Minibinder mutants against a YbaB/EbfC family protein

The target was a YbaB/EbfC DNA-binding family protein from Propionibacteriales.

Target sequence: MGLLDRLRGRGGGGPDPTIVLDLDARREQLQALEQSLDALARLMREREDLMVNPGWRAKITEYDLVAGEAMQLRRGTPTREAILDLAFEVRPAVKGEVPAGLEQVAAQQEDALAAANRLAELLPGERR

Starting binder sequence: DAKEEFEEAADLIMEAAKKKGIDLKGPFKEAMKKANSIEDMITVLAILLIKIVRRNPNSEKAEELYDDLESDDFRGIDDFGKIADILKKILE

The predicted pose of the binder on its target:
Amino acid sequence: MGLLDRLRGRGGGGPDPTIVLDLDARREQLQALEQSLDALARLMREREDLMVNPGWRAKITEYDLVAGEAMQLRRGTPTREAILDLAFEVRPAVKGEVPAGLEQVAAQQEDALAAANRLAELLPGERR
Amino acid sequence: DAKEEFEEAADLIMEAAKKKGIDLKGPFKEAMKKANSIEDMITVLAILLIKIVRRNPNSEKAEELYDDLESDDFRGIDDFGKIADILKKILE
């Protein structure tokens, strides 16, 4: 399922009045996502040999922007749509088989992806 | 020149985001503080453009643009003028 399919699916959705967000839990999840992406970006910056690569720097910038948006949502009143939009923007830097020397980055990437996946799921009690 | 093209692309990004109720000013400013080159600045604007595209699923241009950006991994977006031209098409 590609991003275009997700974009098409979201285009028809409005607020679902049977879903009431647990804002305290969602703000904790947004903070966890922000922290995981900051940690990932930091590990990627420590790879000075890769910092000459524009694709590597672009991915770091992407994670910084998602983390900044997570912090902004946490300080406000997040909506389900905004949470889903953000969760789907977390994409892997290391794809497929992990190259030698990138094991720590890949592990932190999995933490960030897990945080995004939890953010995308409904919490117990949110469907009323 | 590059300065003028950057300012136009940034203005168009903020206009497109505003029309969709998306506030990208904070993330934009923070990312630009970390940018160390014109290439980094182009990357920030390209990523913000992708965010707008992902949140505008009703446009054929958004779908075409997204496919181009995904396949190039930002390499096809290599100057501010190209970003501005794409945004002008989306805003029509």

Every structure and every effect on binding described here was predicted by computation, not measured.

The first mutant combined Asp23Glu, Lys51Glu and Arg54Ile, and its predicted affinity fell sharply. The binder's loop residue Asp23 had made a backbone hydrogen bond to target Gln72, and Lys51 in helix 3 had formed salt bridges with target Glu69 and Glu89. No reliable complex emerged. Placing a glutamate between two acids probably outweighed any relief from removing Arg54 near target Arg91.

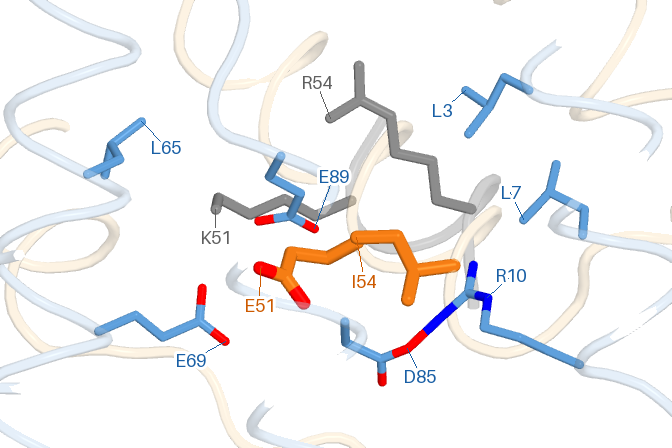
Arg54Ile and Lys51Glu with target Glu69, Asp85 and Glu89, showing old side chains in gray, new ones in orange and target residues in blue. Each close-up shows one of several predicted models, with close polar atoms joined by dashes; some don't hold up in repeat predictions, and the text doesn't count them.

Leu24Lys with Pro27Thr, both in helix 2, came out far behind the starting design in the prediction. Pro27 had rested against target Glu69, which Leu24 only grazed. The mutant could not be placed with confidence, leaving it unclear which polar replacement mattered.

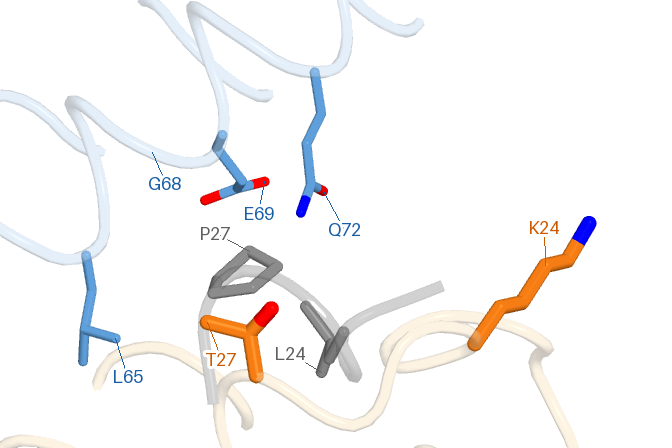
Pro27Thr and Leu24Lys near target Leu65, Gly68, Glu69 and Gln72.

Asp23Lys with Glu30Gln was predicted to be strongly deleterious. Asp23 had held target Gln72 through its backbone, which lysine also offers, and Glu30 in helix 2 had no lasting partner. These contacts did not explain why the binding mode became uncertain.

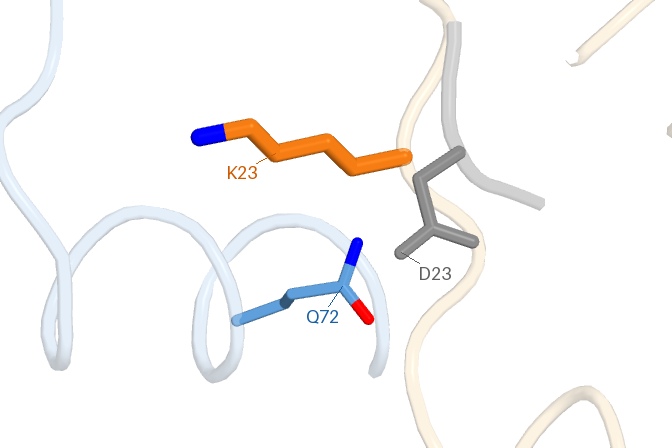
Asp23Lys beside target Gln72.

With Pro27Leu, Lys29Glu and Leu48Met, predicted affinity rose, and this mutant became the current lead. Position 27 moved from target Glu69 to Leu65 and Gly68, a nonpolar patch suited to leucine. Met48 in helix 3 touched target Leu65 more lightly than Leu48 had, and position 29 stayed off the interface. The binder shifted, pairing its Arg54 with target Asp85 and its Glu63 with target Arg91, while losing the salt bridges from Lys34 to target Asp64 and from Asp40 to target Arg57. No single replacement could be credited.

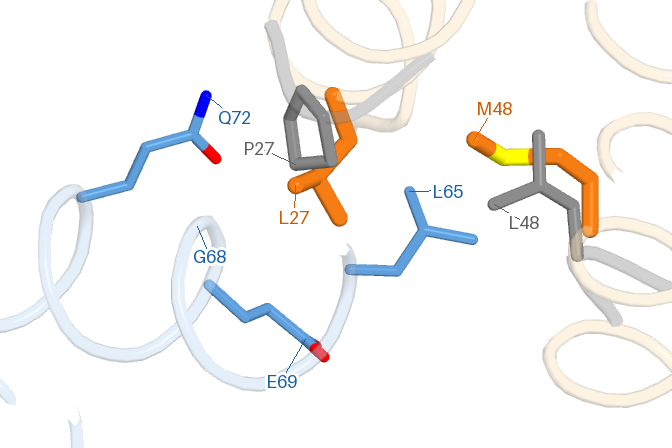
Pro27Leu and Leu48Met with target Leu65, Gly68 and Glu69.

Ala31Val, Val44Leu and Ile47Leu together greatly decreased predicted affinity relative to the current lead. Ala31 in helix 2 had sat against target Leu65. In helix 3, Val44 had brushed target Thr61, and Ile47 had covered target Thr61, Glu62 and Leu65. The model found no dependable arrangement, perhaps because added bulk crowded this patch.

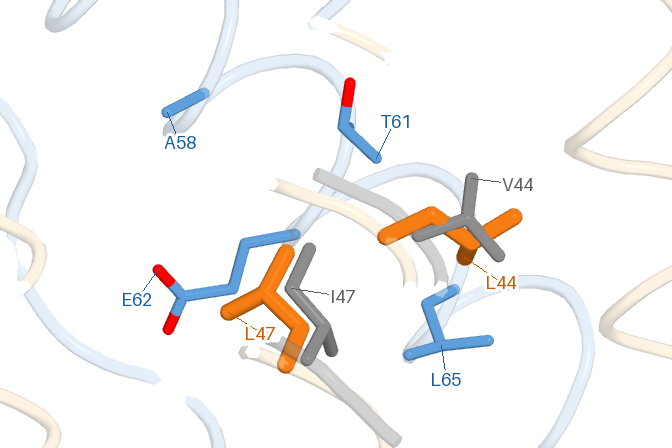
Ile47Leu and Val44Leu facing target Ala58, Thr61, Glu62 and Leu65.

A mutant carrying Asp11Asn, Ala31Val and Arg55Lys came out far behind in the prediction, with no trustworthy placement. Of the original residues, only Ala31 had steadily touched the target, at Leu65. Suspicion therefore fell again on the branched valine, although it was not tested alone.

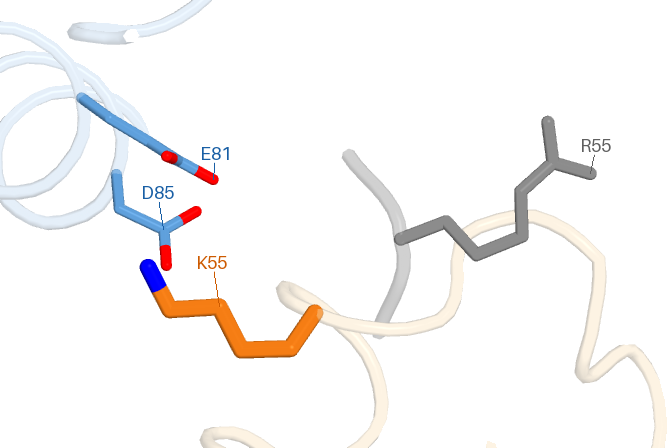
Arg55Lys with target Glu81 and Asp85.

Predicted affinity decreased with Ala31Met, Lys34Glu and Glu70Ile. The loop residue Glu70 had formed salt bridges with target Lys59 and Arg91, which isoleucine cannot make. Position 31 left target Leu65 for a faint touch on Thr61, and position 34 lost its light contact with target Asp64. The binder moved, and a new bridge from its Asp40 to target Arg57 apparently did not compensate.

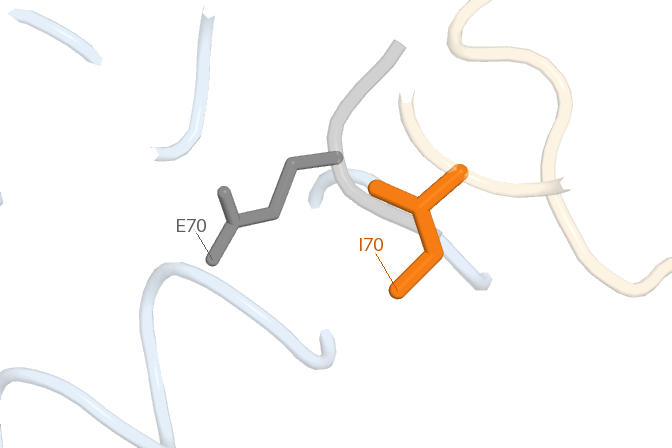
Glu70Ile, with no target residue near enough to be drawn.

The pair Glu30Tyr and Val44Leu was predicted to be highly deleterious. Glu30 had been free of the target and Val44 had just reached target Thr61, but the mutant gave no credible complex for comparison. Leu44 had now appeared in two large losses, hinting at limited room there.

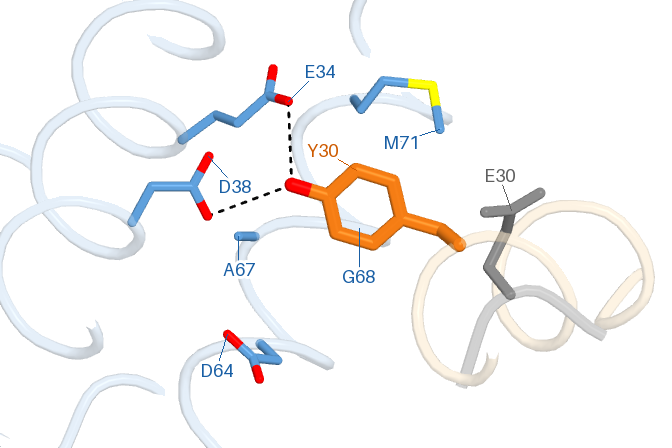
Glu30Tyr with target Glu34, Asp38, Ala67, Gly68 and Met71.

When Glu30Tyr was combined with Asp1Ser and Asp73Ser, predicted affinity fell. Tyr30 gained a contact only with target Gly68, and the two loop positions remained off the interface. In the shifted complex, binder Glu70 gained a salt bridge to target Lys95 but left target Glu62, and binder Asp72 lost a hydrogen bond to target Asn53.

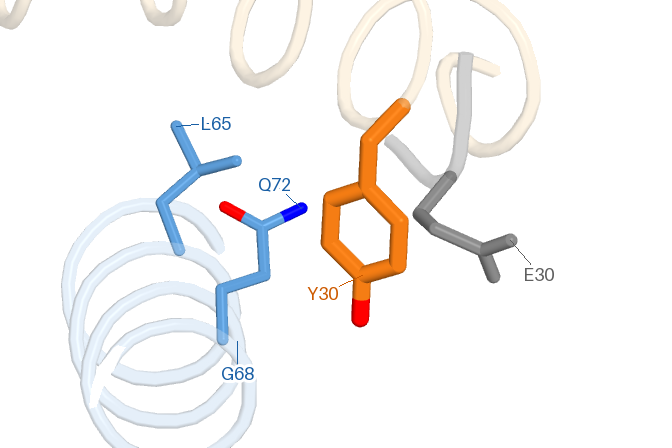
Glu30Tyr near target Leu65, Gly68 and Gln72.

Ile47Arg, Glu70Asn and Ser71Lys put the design far behind in the prediction, without a settled binding mode. The replacements put a charge where Ile47 had met target Thr61, Glu62 and Leu65, removed the acid paired with target Lys59 and Arg91, and enlarged a residue that had skimmed target Gly55. Any of these could have contributed.

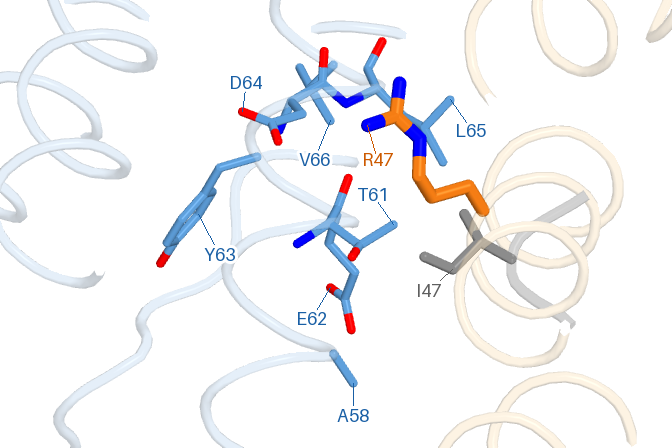
Ile47Arg among target Ala58, Thr61, Glu62 and Leu65.

Leu27Pro with Glu30Tyr increased predicted affinity and became the current lead. The restored proline left target Leu65 to lie against Gly68, Glu69 and Gln72. Where Glu30 had lacked a partner, Tyr30 hydrogen-bonded to target Glu34 and Asp38 and nestled against target Ala67, Gly68 and Met71, a site suited to a hydroxyl on an aromatic ring. The binder shifted, gaining backbone hydrogen bonds from Asp23 and Gly26 to target Gln72 and losing the salt bridges of its Arg54 and Glu63. Both mutants with Tyr30 beside Leu27 had lost, so the proline may have helped seat the ring, although those mutants carried other replacements too.

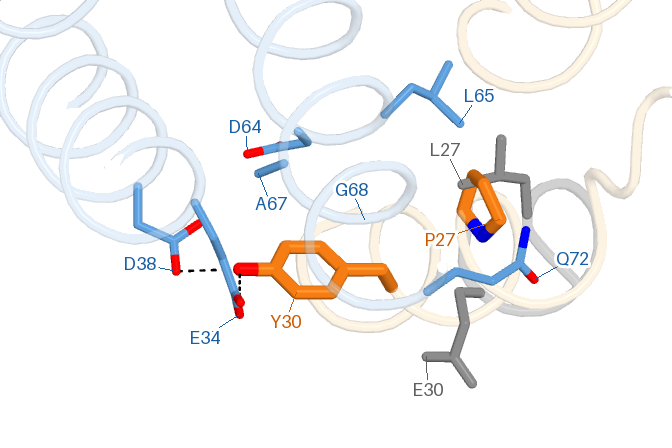
Leu27Pro and Glu30Tyr with target Glu34, Asp38, Leu65, Gly68 and Gln72.

Asp23Arg with Arg55Lys was predicted to be beneficial, and both were kept. Arg23 preserved the backbone hydrogen bond and packing with target Gln72. The loop residue at 55 lost its salt bridge to target Asp85, while binder Pro27 gained contact with target Leu65. These changes did not clearly account for the gain.

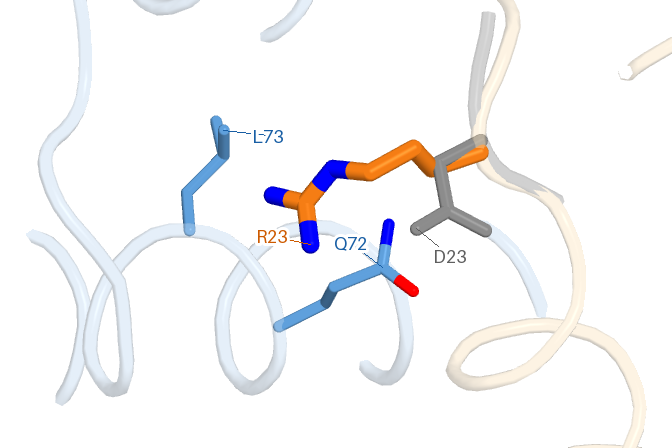
Asp23Arg beside target Gln72 and Leu73.

With Ala31Phe, Ser37Thr and Phe74Trp, predicted affinity fell steeply, and the complex could not be modelled reliably. The loop residues Ser37 and Phe74 had no persistent contacts in the current lead, whereas Ala31 lay against target Asp64 and Leu65. A phenyl ring probably did not fit the space around that methyl group.

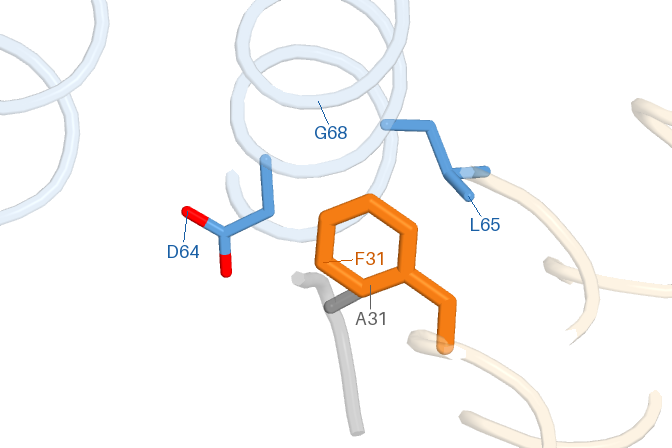
Ala31Phe facing target Asp64, Leu65 and Gly68.

Three helix 2 replacements, Lys25Val, Phe28Trp and Lys34Arg, came out far behind in the prediction. Lys25 and Phe28 had lightly touched target Gln72 and Leu65, respectively. Lys34 had bridged to target Asp38 and leaned on target Asp64, close to target Arg45. Arginine kept the charge, so shape or bulk may have mattered, but no convincing complex was available to show it.

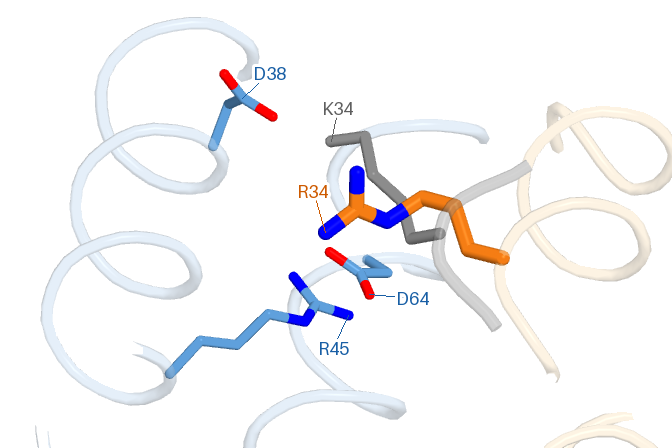
Lys34Arg with target Asp38, Arg45 and Asp64.

The charge reversals Lys34Asp and Arg54Glu caused a large decrease in predicted affinity and left the binder's placement uncertain. Both removed a positive charge near a target arginine, Arg45 and Arg91 respectively. However, Asp34 also put an acid where lysine had met target Asp38 and Asp64, which plausibly cost more.

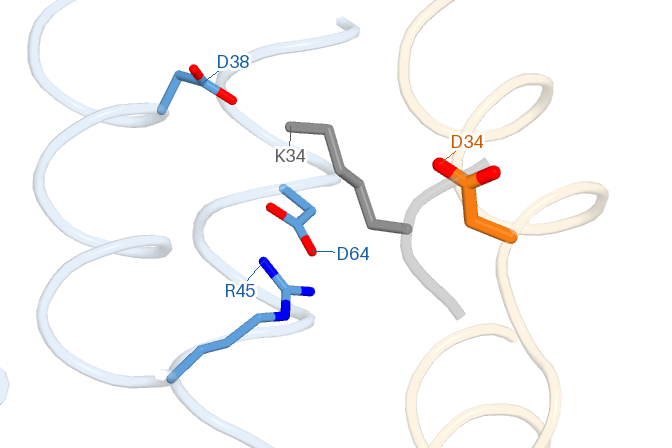
Lys34Asp with target Asp38, Arg45 and Asp64.

The mutant with Ile47Leu, Asp67Ala and Ser71Ala came out ahead in the prediction and became the current lead. Leu47 covered target Thr61, Glu62 and Leu65 as isoleucine had, Ala71 newly grazed target Ala58, and position 67 in helix 4 stayed off the interface. A better nonpolar fit was possible, but its source was not isolated. Leucine's acceptance here suggested that its earlier loss had come from Ala31Val, Val44Leu or the different background.

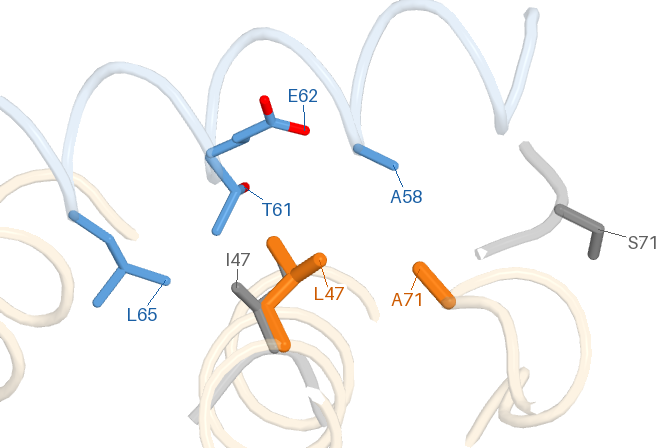
Ile47Leu and Ser71Ala with target Ala58, Thr61, Glu62 and Leu65.

Arg23Asp with Ile42Leu was predicted to be deleterious. Position 23 kept its contacts with target Gln72, and position 42 in helix 3 had no stable partner before or after. Binder Pro27 and Met48 both lost contact with target Leu65, although binder Lys55 gained a bridge to target Asp85. This supported arginine over aspartate at 23, though the earlier loss with lysine cautioned against crediting charge alone.

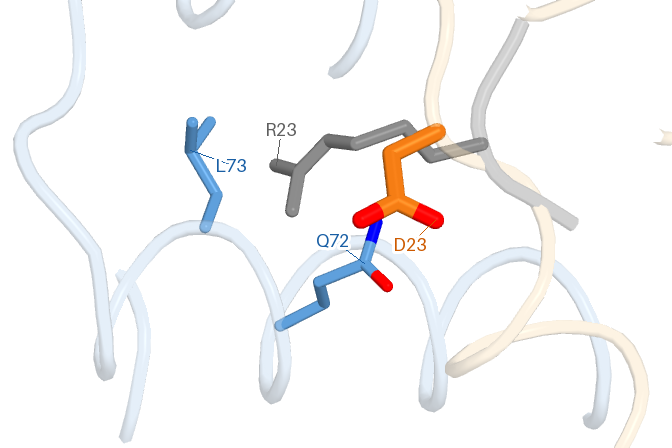
Arg23Asp beside target Gln72 and Leu73.

Predicted affinity fell with Asp40Glu and Val44Thr, both in helix 3. Asp40 had only brushed target Arg57, whereas the longer Glu40 formed a salt bridge with target Arg45. Val44 had sat firmly on target Thr61, but Thr44 merely skimmed it and target Leu65. The weaker nonpolar packing may have outweighed the new bridge.

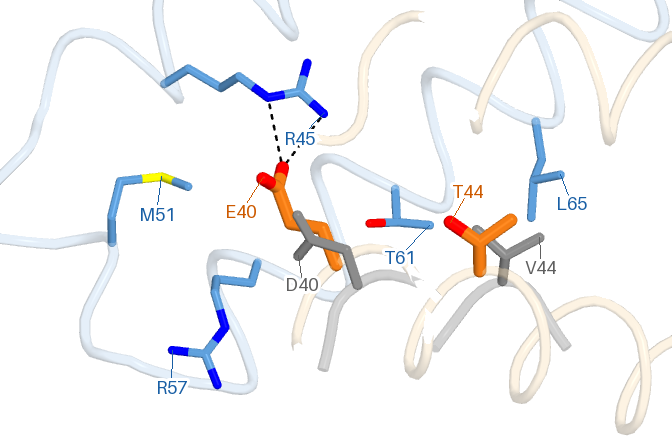
Asp40Glu and Val44Thr with target Arg45, Arg57, Thr61 and Leu65.

The best design overall came out far ahead of the start in the prediction, with a confidently modelled interface. It carried Asp23Arg, Lys29Glu, Glu30Tyr, Ile47Leu, Leu48Met, Arg55Lys, Asp67Ala and Ser71Ala.

Final binder sequence: DAKEEFEEAADLIMEAAKKKGIRLKGPFEYAMKKANSIEDMITVLALMLIKIVRKNPNSEKAEELYADLEADDFRGIDDFGKIADILKKILE

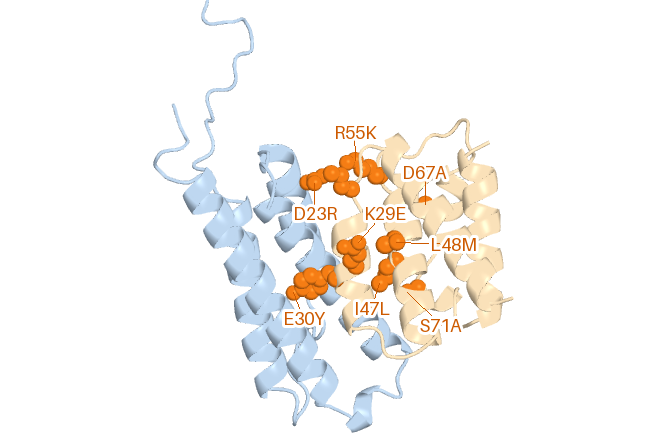
The final complex, with the target pale blue, the binder pale orange and side chains that differ from the start as orange spheres.

The predictions favored a binder that covered the target's helical surface from Ala58 to Gln72 with closely fitting, mostly nonpolar side chains. Binder Pro27, Ala31, Leu47 and Met48 surrounded target Leu65, while binder Thr43 and Val44 met target Thr61. Tyrosine at 30, in company with Pro27, supplied a ring for target Ala67, Gly68 and Met71 and a hydrogen bond to target Glu34. Around this patch, binder Arg23 and Gly26 made backbone hydrogen bonds to target Gln72, Lys34 paired with target Asp38, and Lys51 paired with target Glu69 and Glu89.

The predictions disfavored mutants with anything larger than alanine at binder position 31, leucine or threonine at 44, arginine at 34 or 47, or an acid at 34 or 51. Because every replacement came with others, these preferences remained inferences from combined changes.